The target is a transcriptional regulator from Corynebacterium matruchotii.

Target sequence: MSTREWFTNLPGSPSIKWAAETSGVDRDTISRQLKHDQLSAEIVIKLCQALGKSPVDGLVKTGHIVPEDFNGAGIIGALQRATNQQIITEAGRRMENGKTI

Starting nanobody, numbered sequentially along the chain: QVQLQESGGGLVQPGGSLRLSCAASGSISSLNTLGWYRQDPGKGRELVALIISDGRTNYAGSVKGRFTISRDNAKNTVYLEMSSLKPEDTAVYYCNAYKGGIFDPGENFWGQGTQVTVSS

A model of the two together, with the target as the first chain:
Amino acid sequence: MSTREWFTNLPGSPSIKWAAETSGVDRDTISRQLKHDQLSAEIVIKLCQALGKSPVDGLVKTGHIVPEDFNGAGIIGALQRATNQQIITEAGRRMENGKTI
Amino acid sequence: QVQLQESGGGLVQPGGSLRLSCAASGSISSLNTLGWYRQDPGKGRELVALIISDGRTNYAGSVKGRFTISRDNAKNTVYLEMSSLKPEDTAVYYCNAYKGGIFDPGENFWGQGTQVTVSS
Repeated sequence: MSTREWFTNLPGSPSIKWAAETSGVDRDTISRQLKHDQLSAEIVIKLCQALGKSPVDGLVKTGHIVPEDFNGAGIIGALQRATNQQIITEAGRRMENGKTI
Repeated sequence: QVQLQESGGGLVQPGGSLRLSCAASGSISSLNTLGWYRQDPGKGRELVALIISDGRTNYAGSVKGRFTISRDNAKNTVYLEMSSLKPEDTAVYYCNAYKGGIFDPGENFWGQGTQVTVSS
């Protein structure tokens, strides 16, 4: 997913004006970054927080964090520590919200 | 797939009040965000109010203190209580729902819009 696609698909498909007001970064800077298919990590985090989206998800989808950054430290470790009930609860939430597990 | 239908728009005098309703065709309890947006002719759609699944709300500065977003999960309905209405609040108001997660690409659902006109 490109950064421009990610921005367009945010909740409510927000304007560059809204993004500037929310992030504190001027509109021209945001426009130039999007023109180059980029957004700084600071902007991504602030937009996610304002919209109730995970900043980690935003950083992954905009290319600031790659899936390999989670190896052994986060996701696998969390799964190894999770109880059966926690796993069942999360699987159920994903099936309700998504088309894949 | 969520279908949204707005109602409650109309003509009102400055200083008046309106309540917009947005009925959803499915459960709203699992949706990440629900919101109201508005659009003037020939302009882009702008955020009015947002309610997040954890209960946090966010308002455009121009409506803060005058508008209140709320939801009723049992009725699958989102509300916008508008008070102290001004002529500049005149717009088509759209209900929005967003469904997504860390492993999902995310999806916006929109209603058809309801006209709010504030004039004497």

All structures and binding outcomes here are computed predictions, not measurements.

## Step 1: I52H, F103Y, N108R

In the binder's CDR2, I52 rests against target L51 and G52. In CDR3, F103 grazes target R94, while N108 lies against target P11 and hydrogen-bonds to the backbone of L10 and G12. Might this variant be expected to bind more poorly?

Result: Yes, much poorer binding is expected. No reliable complex emerges. Long, charged arginine may be unable to reproduce asparagine's close backbone bonds, but any of the mutations could be responsible.

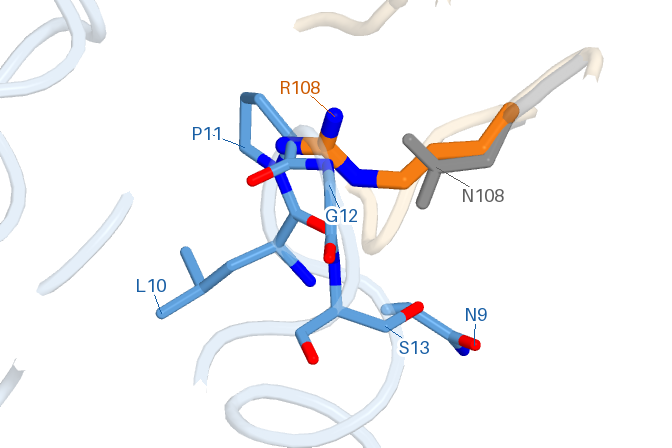
N108R near target N9 to S13, overlaid on the parent pose, with the old side chain gray, the new one orange and target residues blue. The close-ups each come from a single predicted structure, whose polar contacts are dashed; a bond that most other predictions lack is treated as absent in the text.

## Step 2: G101R

G101, in CDR3, makes only faint contact with target D57 and K61. What is the predicted binding consequence of G101R?

Result: Decline, and a large one. The binder has no dependable placement. Glycine's faint contacts do not explain this; perhaps the loop, in this sequence, cannot accommodate arginine.

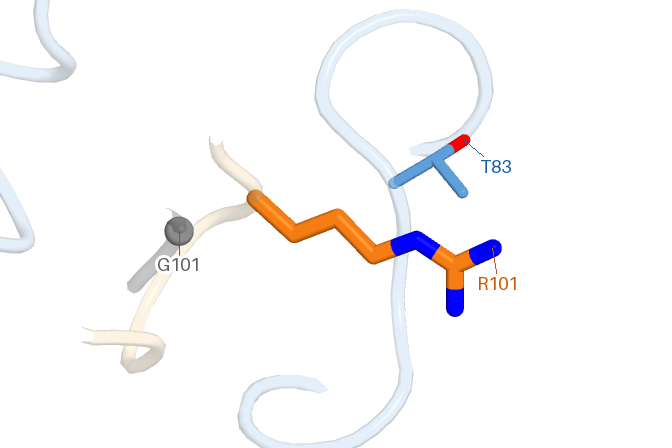
G101R, shown with target T83.

## Step 3: G100D

The neighboring CDR3 residue, G100, has no consistent contact with the target. Is the G100D variant predicted to be a stronger binder?

Result: Yes, stronger in the model. D100 forms a salt bridge with target K53, and the binder shifts. Its N58 now hydrogen-bonds to the backbone of target A50, and P105 meets target M1 and N9, while D104 loses a backbone bond to target K61. Pairing an acid with the lysine probably drives the gain. This variant becomes the parent sequence.

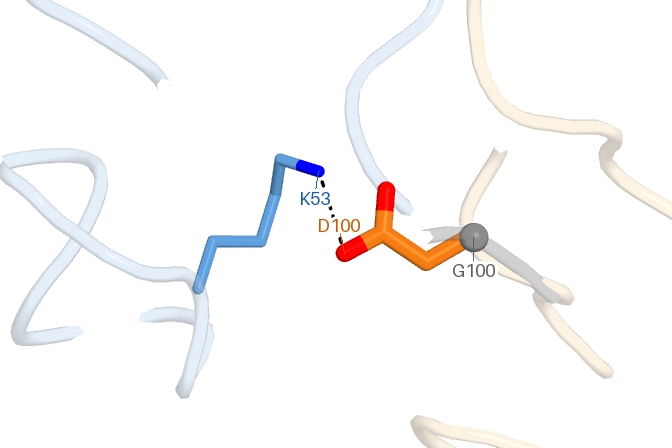
G100D, shown with target K53.

## Step 4: Y98K, D100L

Y98, in CDR3, lies against target L10, P11 and K53, and hydrogen-bonds to K53 and the N9 backbone. D100 pairs with target K53. Might this variant be expected to bind more poorly?

Result: Yes, far more poorly by prediction, with no trustworthy pose. Leucine cannot form the salt bridge, and lysine replaces a ring with a positive charge near target K53. Either could be damaging.

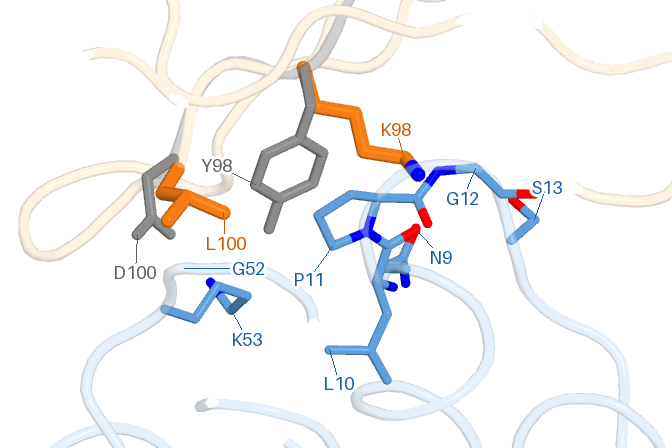
Y98K and D100L, overlaid on the parent pose, with target N9 to S13, G52 and K53.

## Step 5: I52R, R56Y, N108S

In CDR2, I52 contacts target L51 and G52, and R56 hydrogen-bonds to the backbone of target Q49. N108 grips the target's L10 to G12 stretch. What verdict describes the expected effect on binding?

Result: Decline, a steep one. R52 retains only target G52, Y56 keeps the Q49 bond, and S108 makes no lasting contact. The pose moves, adding bonds from T33 and D100 to the target backbone but separating Y98 from target L10 and P105 from target M1 and N9. Serine may be too short to replace asparagine, though its effect is not isolated.

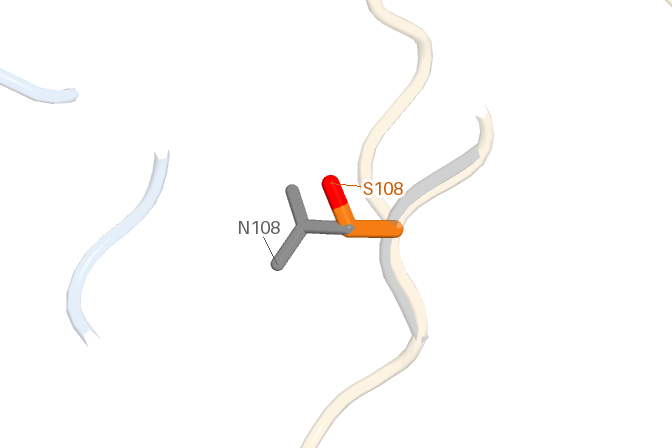
N108S, with the parent overlaid on the new pose and no target residue near enough to draw.

## Step 6: Y98L

Here only Y98 changes, the residue that spans target N9 to P11 and K53. Is Y98L modelled as a stronger binder?

Result: No, it is predicted to be much weaker, and no convincing complex forms. Leucine is hydrophobic but lacks tyrosine's flat ring and hydroxyl, so nonpolar character alone seems insufficient.

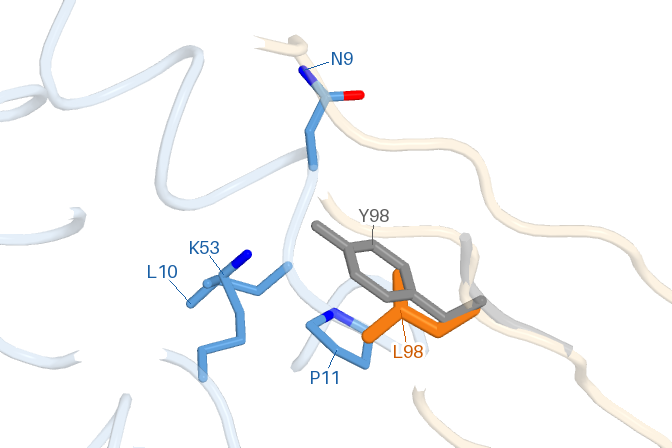
Y98L, overlaid on the parent pose, with target N9, L10, P11 and K53.

## Step 7: Y98T

Threonine, which also has a hydroxyl, replaces Y98 beside target L10, P11 and K53. Should poorer binding be expected?

Result: Yes, much poorer binding is expected, and the placement is uncertain. Threonine's hydroxyl sits close to the main chain, probably out of reach of tyrosine's partners, and its small side chain covers little surface.

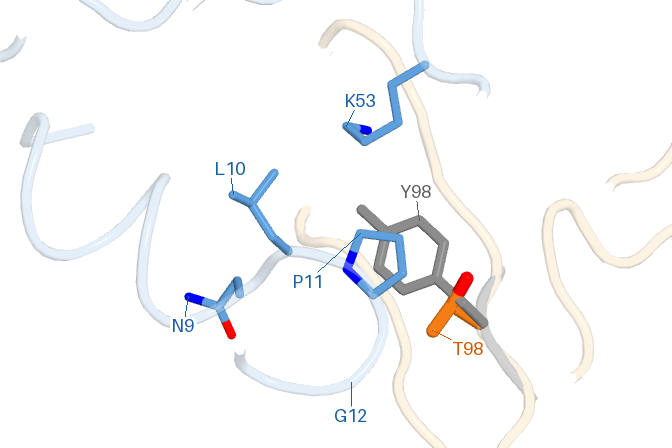
Y98T, overlaid on the parent pose, with target N9 to G12 and K53.

## Step 8: Y98P

Proline now replaces Y98, with its hydrogen bonds to target N9 and K53 and its contact with L10 and P11. Describe the predicted binding consequence.

Result: Decline, again severe. The model finds no reliable binding arrangement. Proline's small, nonaromatic ring probably cannot fill the space, and it may also distort the base of CDR3.

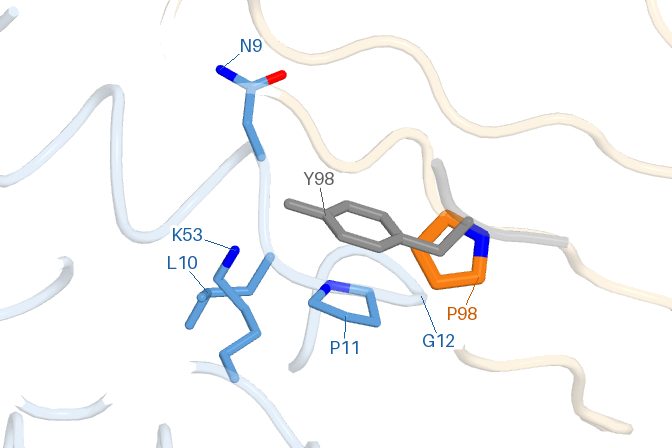
Y98P, overlaid on the parent pose, with target N9 to G12 and K53.

## Step 9: G101F, D104N, P105A

In the parent's CDR3, the G101 backbone hydrogen-bonds to target K61, D104 brushes target M1 and K61, and P105 rests on target M1 and N9. Is this variant predicted to bind more strongly?

Result: No, it should bind about as well in the model. F101 and N104 both bond to target K61 through their backbones, while A105 keeps only target N9. D100 gains a salt bridge to target K61 and N108 a bond to target S13, but I52 and R56 let go of target L51 and Q49, respectively. Gains and losses plausibly cancel, and the parent sequence stays.

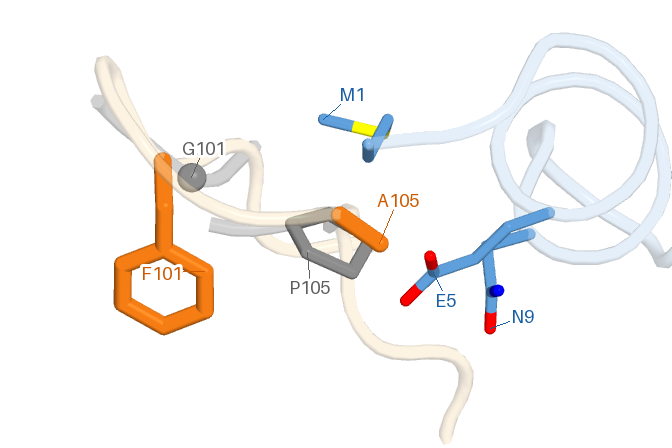
P105A and G101F, shown with target M1, E5 and N9.

## Step 10: I52L, P105W

I52 sits against target L51 and G52, and P105 against target M1 and N9. Might this variant be expected to bind more poorly?

Result: Yes, a far weaker interaction is predicted, with no credible pose. Tryptophan may be too bulky for a site where proline and alanine both fit, although leucine's different branching at 52 could also matter.

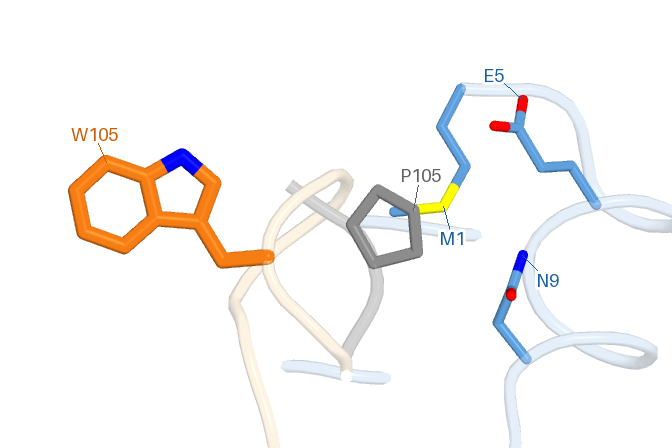
P105W, overlaid on the parent pose, with target M1, E5 and N9.

## Step 11: K99R, D100G, G101S

In CDR3, K99 has no regular target partner, D100 pairs with target K53, and G101 bonds to target K61 through its backbone. How is binding predicted to change?

Result: Decline. Neither R99 nor G100 engages the target consistently, while S101 keeps the backbone bond. In a shifted pose, I102 reaches target D57 and D104 bonds to target K61, but R56 loses target Q49 and P105 loses target N9. The missing salt bridge is the likeliest cause, since this undoes step 3.

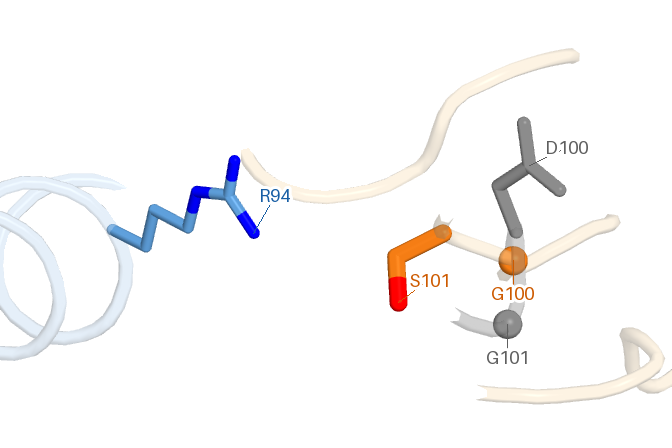
G101S and D100G, with the parent overlaid on the new pose and target R94 drawn.

## Step 12: I52V, N58I, G101R

In CDR2, I52 contacts target L51 and G52, and N58 hydrogen-bonds to the backbone of target A50. The G101 backbone bonds to target K61. Is this variant expected to be a stronger binder?

Result: Yes, stronger by prediction. V52 and I58 only skim the target's Q49 to G52 stretch, and R101 keeps the backbone bond. D100 adds a salt bridge to target K61, and framework Y37 bonds to the target G12 backbone. R56 trades target Q49 for G52, and Y98 eases away from target K53.

The benefit may come from these adjustments, and no single mutation can be credited. G101R fared badly in step 2, so its effect seems to depend on the surrounding sequence. This variant becomes the parent sequence.

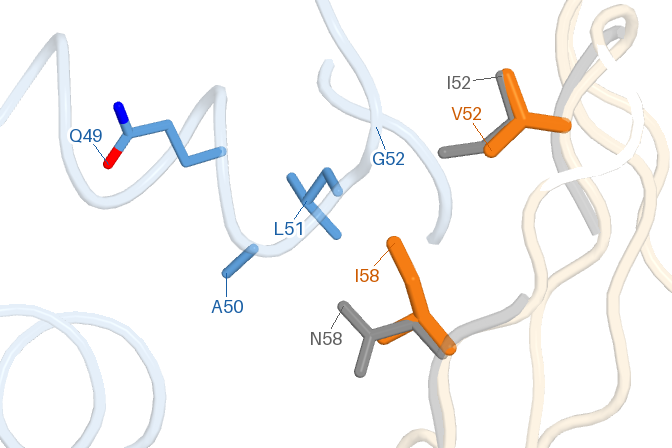
I52V and N58I, with the previous parent overlaid on the new pose, beside target Q49 to G52.

## Step 13: R56Y, D104G, N108D

R56 bonds to the backbone of target G52, and D104 lightly touches target M1 and K61. N108 lies against target P11 and hydrogen-bonds to L10, G12 and S13. Should this variant be expected to bind more poorly?

Result: Yes, much poorer binding is expected, and no pose is dependable. Aspartate resembles asparagine in shape but lacks the amide that donates hydrogen bonds to backbone carbonyls. That is a plausible cause, though the other mutations may contribute.

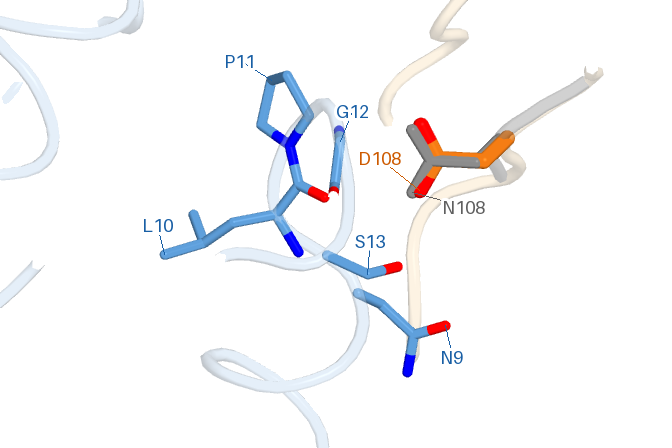
N108D, overlaid on the parent pose, with target N9 to S13.

## Step 14: L50M, Y98W, N108Q

L50, in CDR2, rests against target L51. Y98 and N108 together hold the target's N9 to S13 stretch. Sum up the predicted binding consequence.

Result: Decline, and a sharp one. The complex cannot be placed reliably. Each replacement keeps similar chemistry but is longer or larger, suggesting that at least one of these sites demands an exact fit.

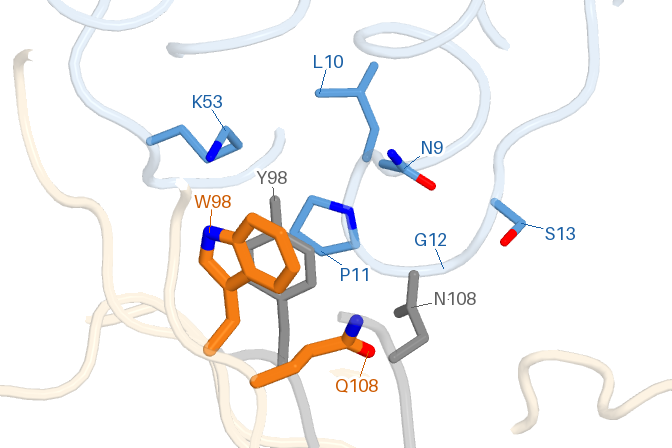
Y98W and N108Q, shown with target N9 to S13 and K53.

## Step 15: I58L, Y98F, D100H

I58 skims target Q49 to G52. Y98 contacts target L10 and P11 and bonds to the N9 backbone. D100 pairs with target K53 and K61, though it lies near the like-charged D57. Is this variant modelled as a stronger binder?

Result: No, it is predicted to be weaker. L58 settles against target L51, F98 against target L10, P11 and K53, and H100 against target D57. The phenyl ring appears sufficient to preserve a pose, but the N9 bond and the salt bridges are gone, and either loss could explain the drop.

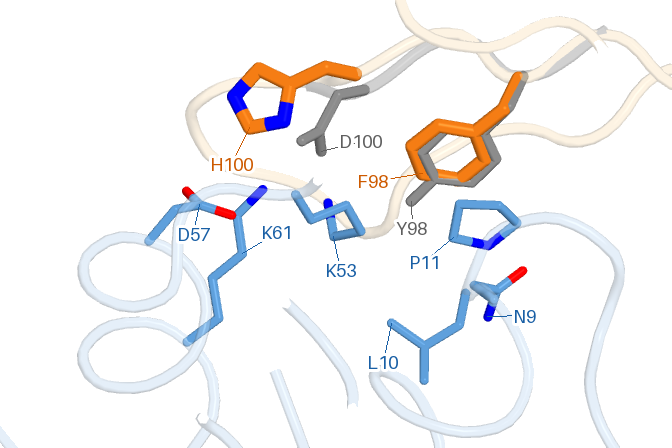
Y98F and D100H, shown with target N9, L10, P11, K53, D57 and K61.

## Step 16: T33I, I102K

T33, in CDR1, only brushes target L51, and I102, in CDR3, only brushes target K61. Might this variant be expected to bind more poorly?

Result: No; it is predicted to bind better. I33 nestles against target P11, and Y98 regains close contact with target K53, while K102 remains peripheral. Added hydrophobic contact with the proline is the likelier explanation, although the mutations are not tested separately. Both are kept.

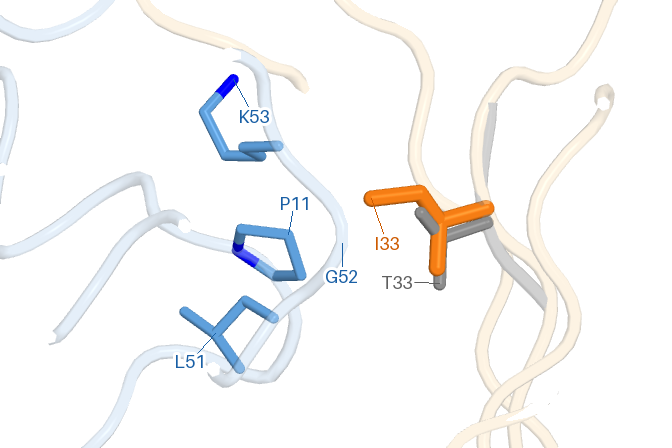
T33I, shown with target P11, L51, G52 and K53.

## What the predictions favor

The best design carries T33I, I52V, N58I, G100D, G101R and I102K. It has a confidently modelled interface and is predicted to bind far better than the starting nanobody.

Final sequence: QVQLQESGGGLVQPGGSLRLSCAASGSISSLNILGWYRQDPGKGRELVALIVSDGRTIYAGSVKGRFTISRDNAKNTVYLEMSSLKPEDTAVYYCNAYKDRKFDPGENFWGQGTQVTVSS

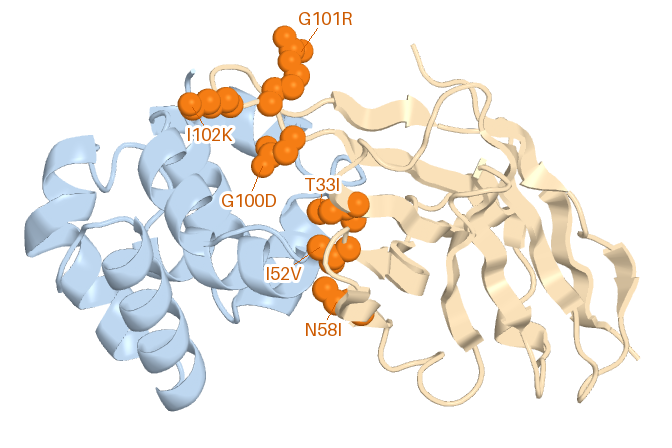
The whole final complex, with the target pale blue, the binder pale orange and side chains that differ from the start as orange spheres.

The predictions favor a close fit around the target's N9 to G12 stretch. Tyrosine at binder position 98 supplies both a ring and hydrogen bonds, and asparagine at 108 bonds to the target backbone. I33 adds nonpolar contact with target P11, while framework Y37 and W110 cover target G12. On the flanks, binder L50 meets target L51, and compact P105 lies against target M1, E5 and N9.

They also favor an acid at binder position 100, which pairs with target K53 and K61 despite the nearby D57. Position 101 bonds to target K61 through its backbone and accepts varied side chains, depending on context.

The clearest thing to avoid is a small or nonaromatic residue at 98. Removing the acid at 100, replacing N108 and putting bulk at 105 also accompany poorer predicted binding, though always alongside other mutations.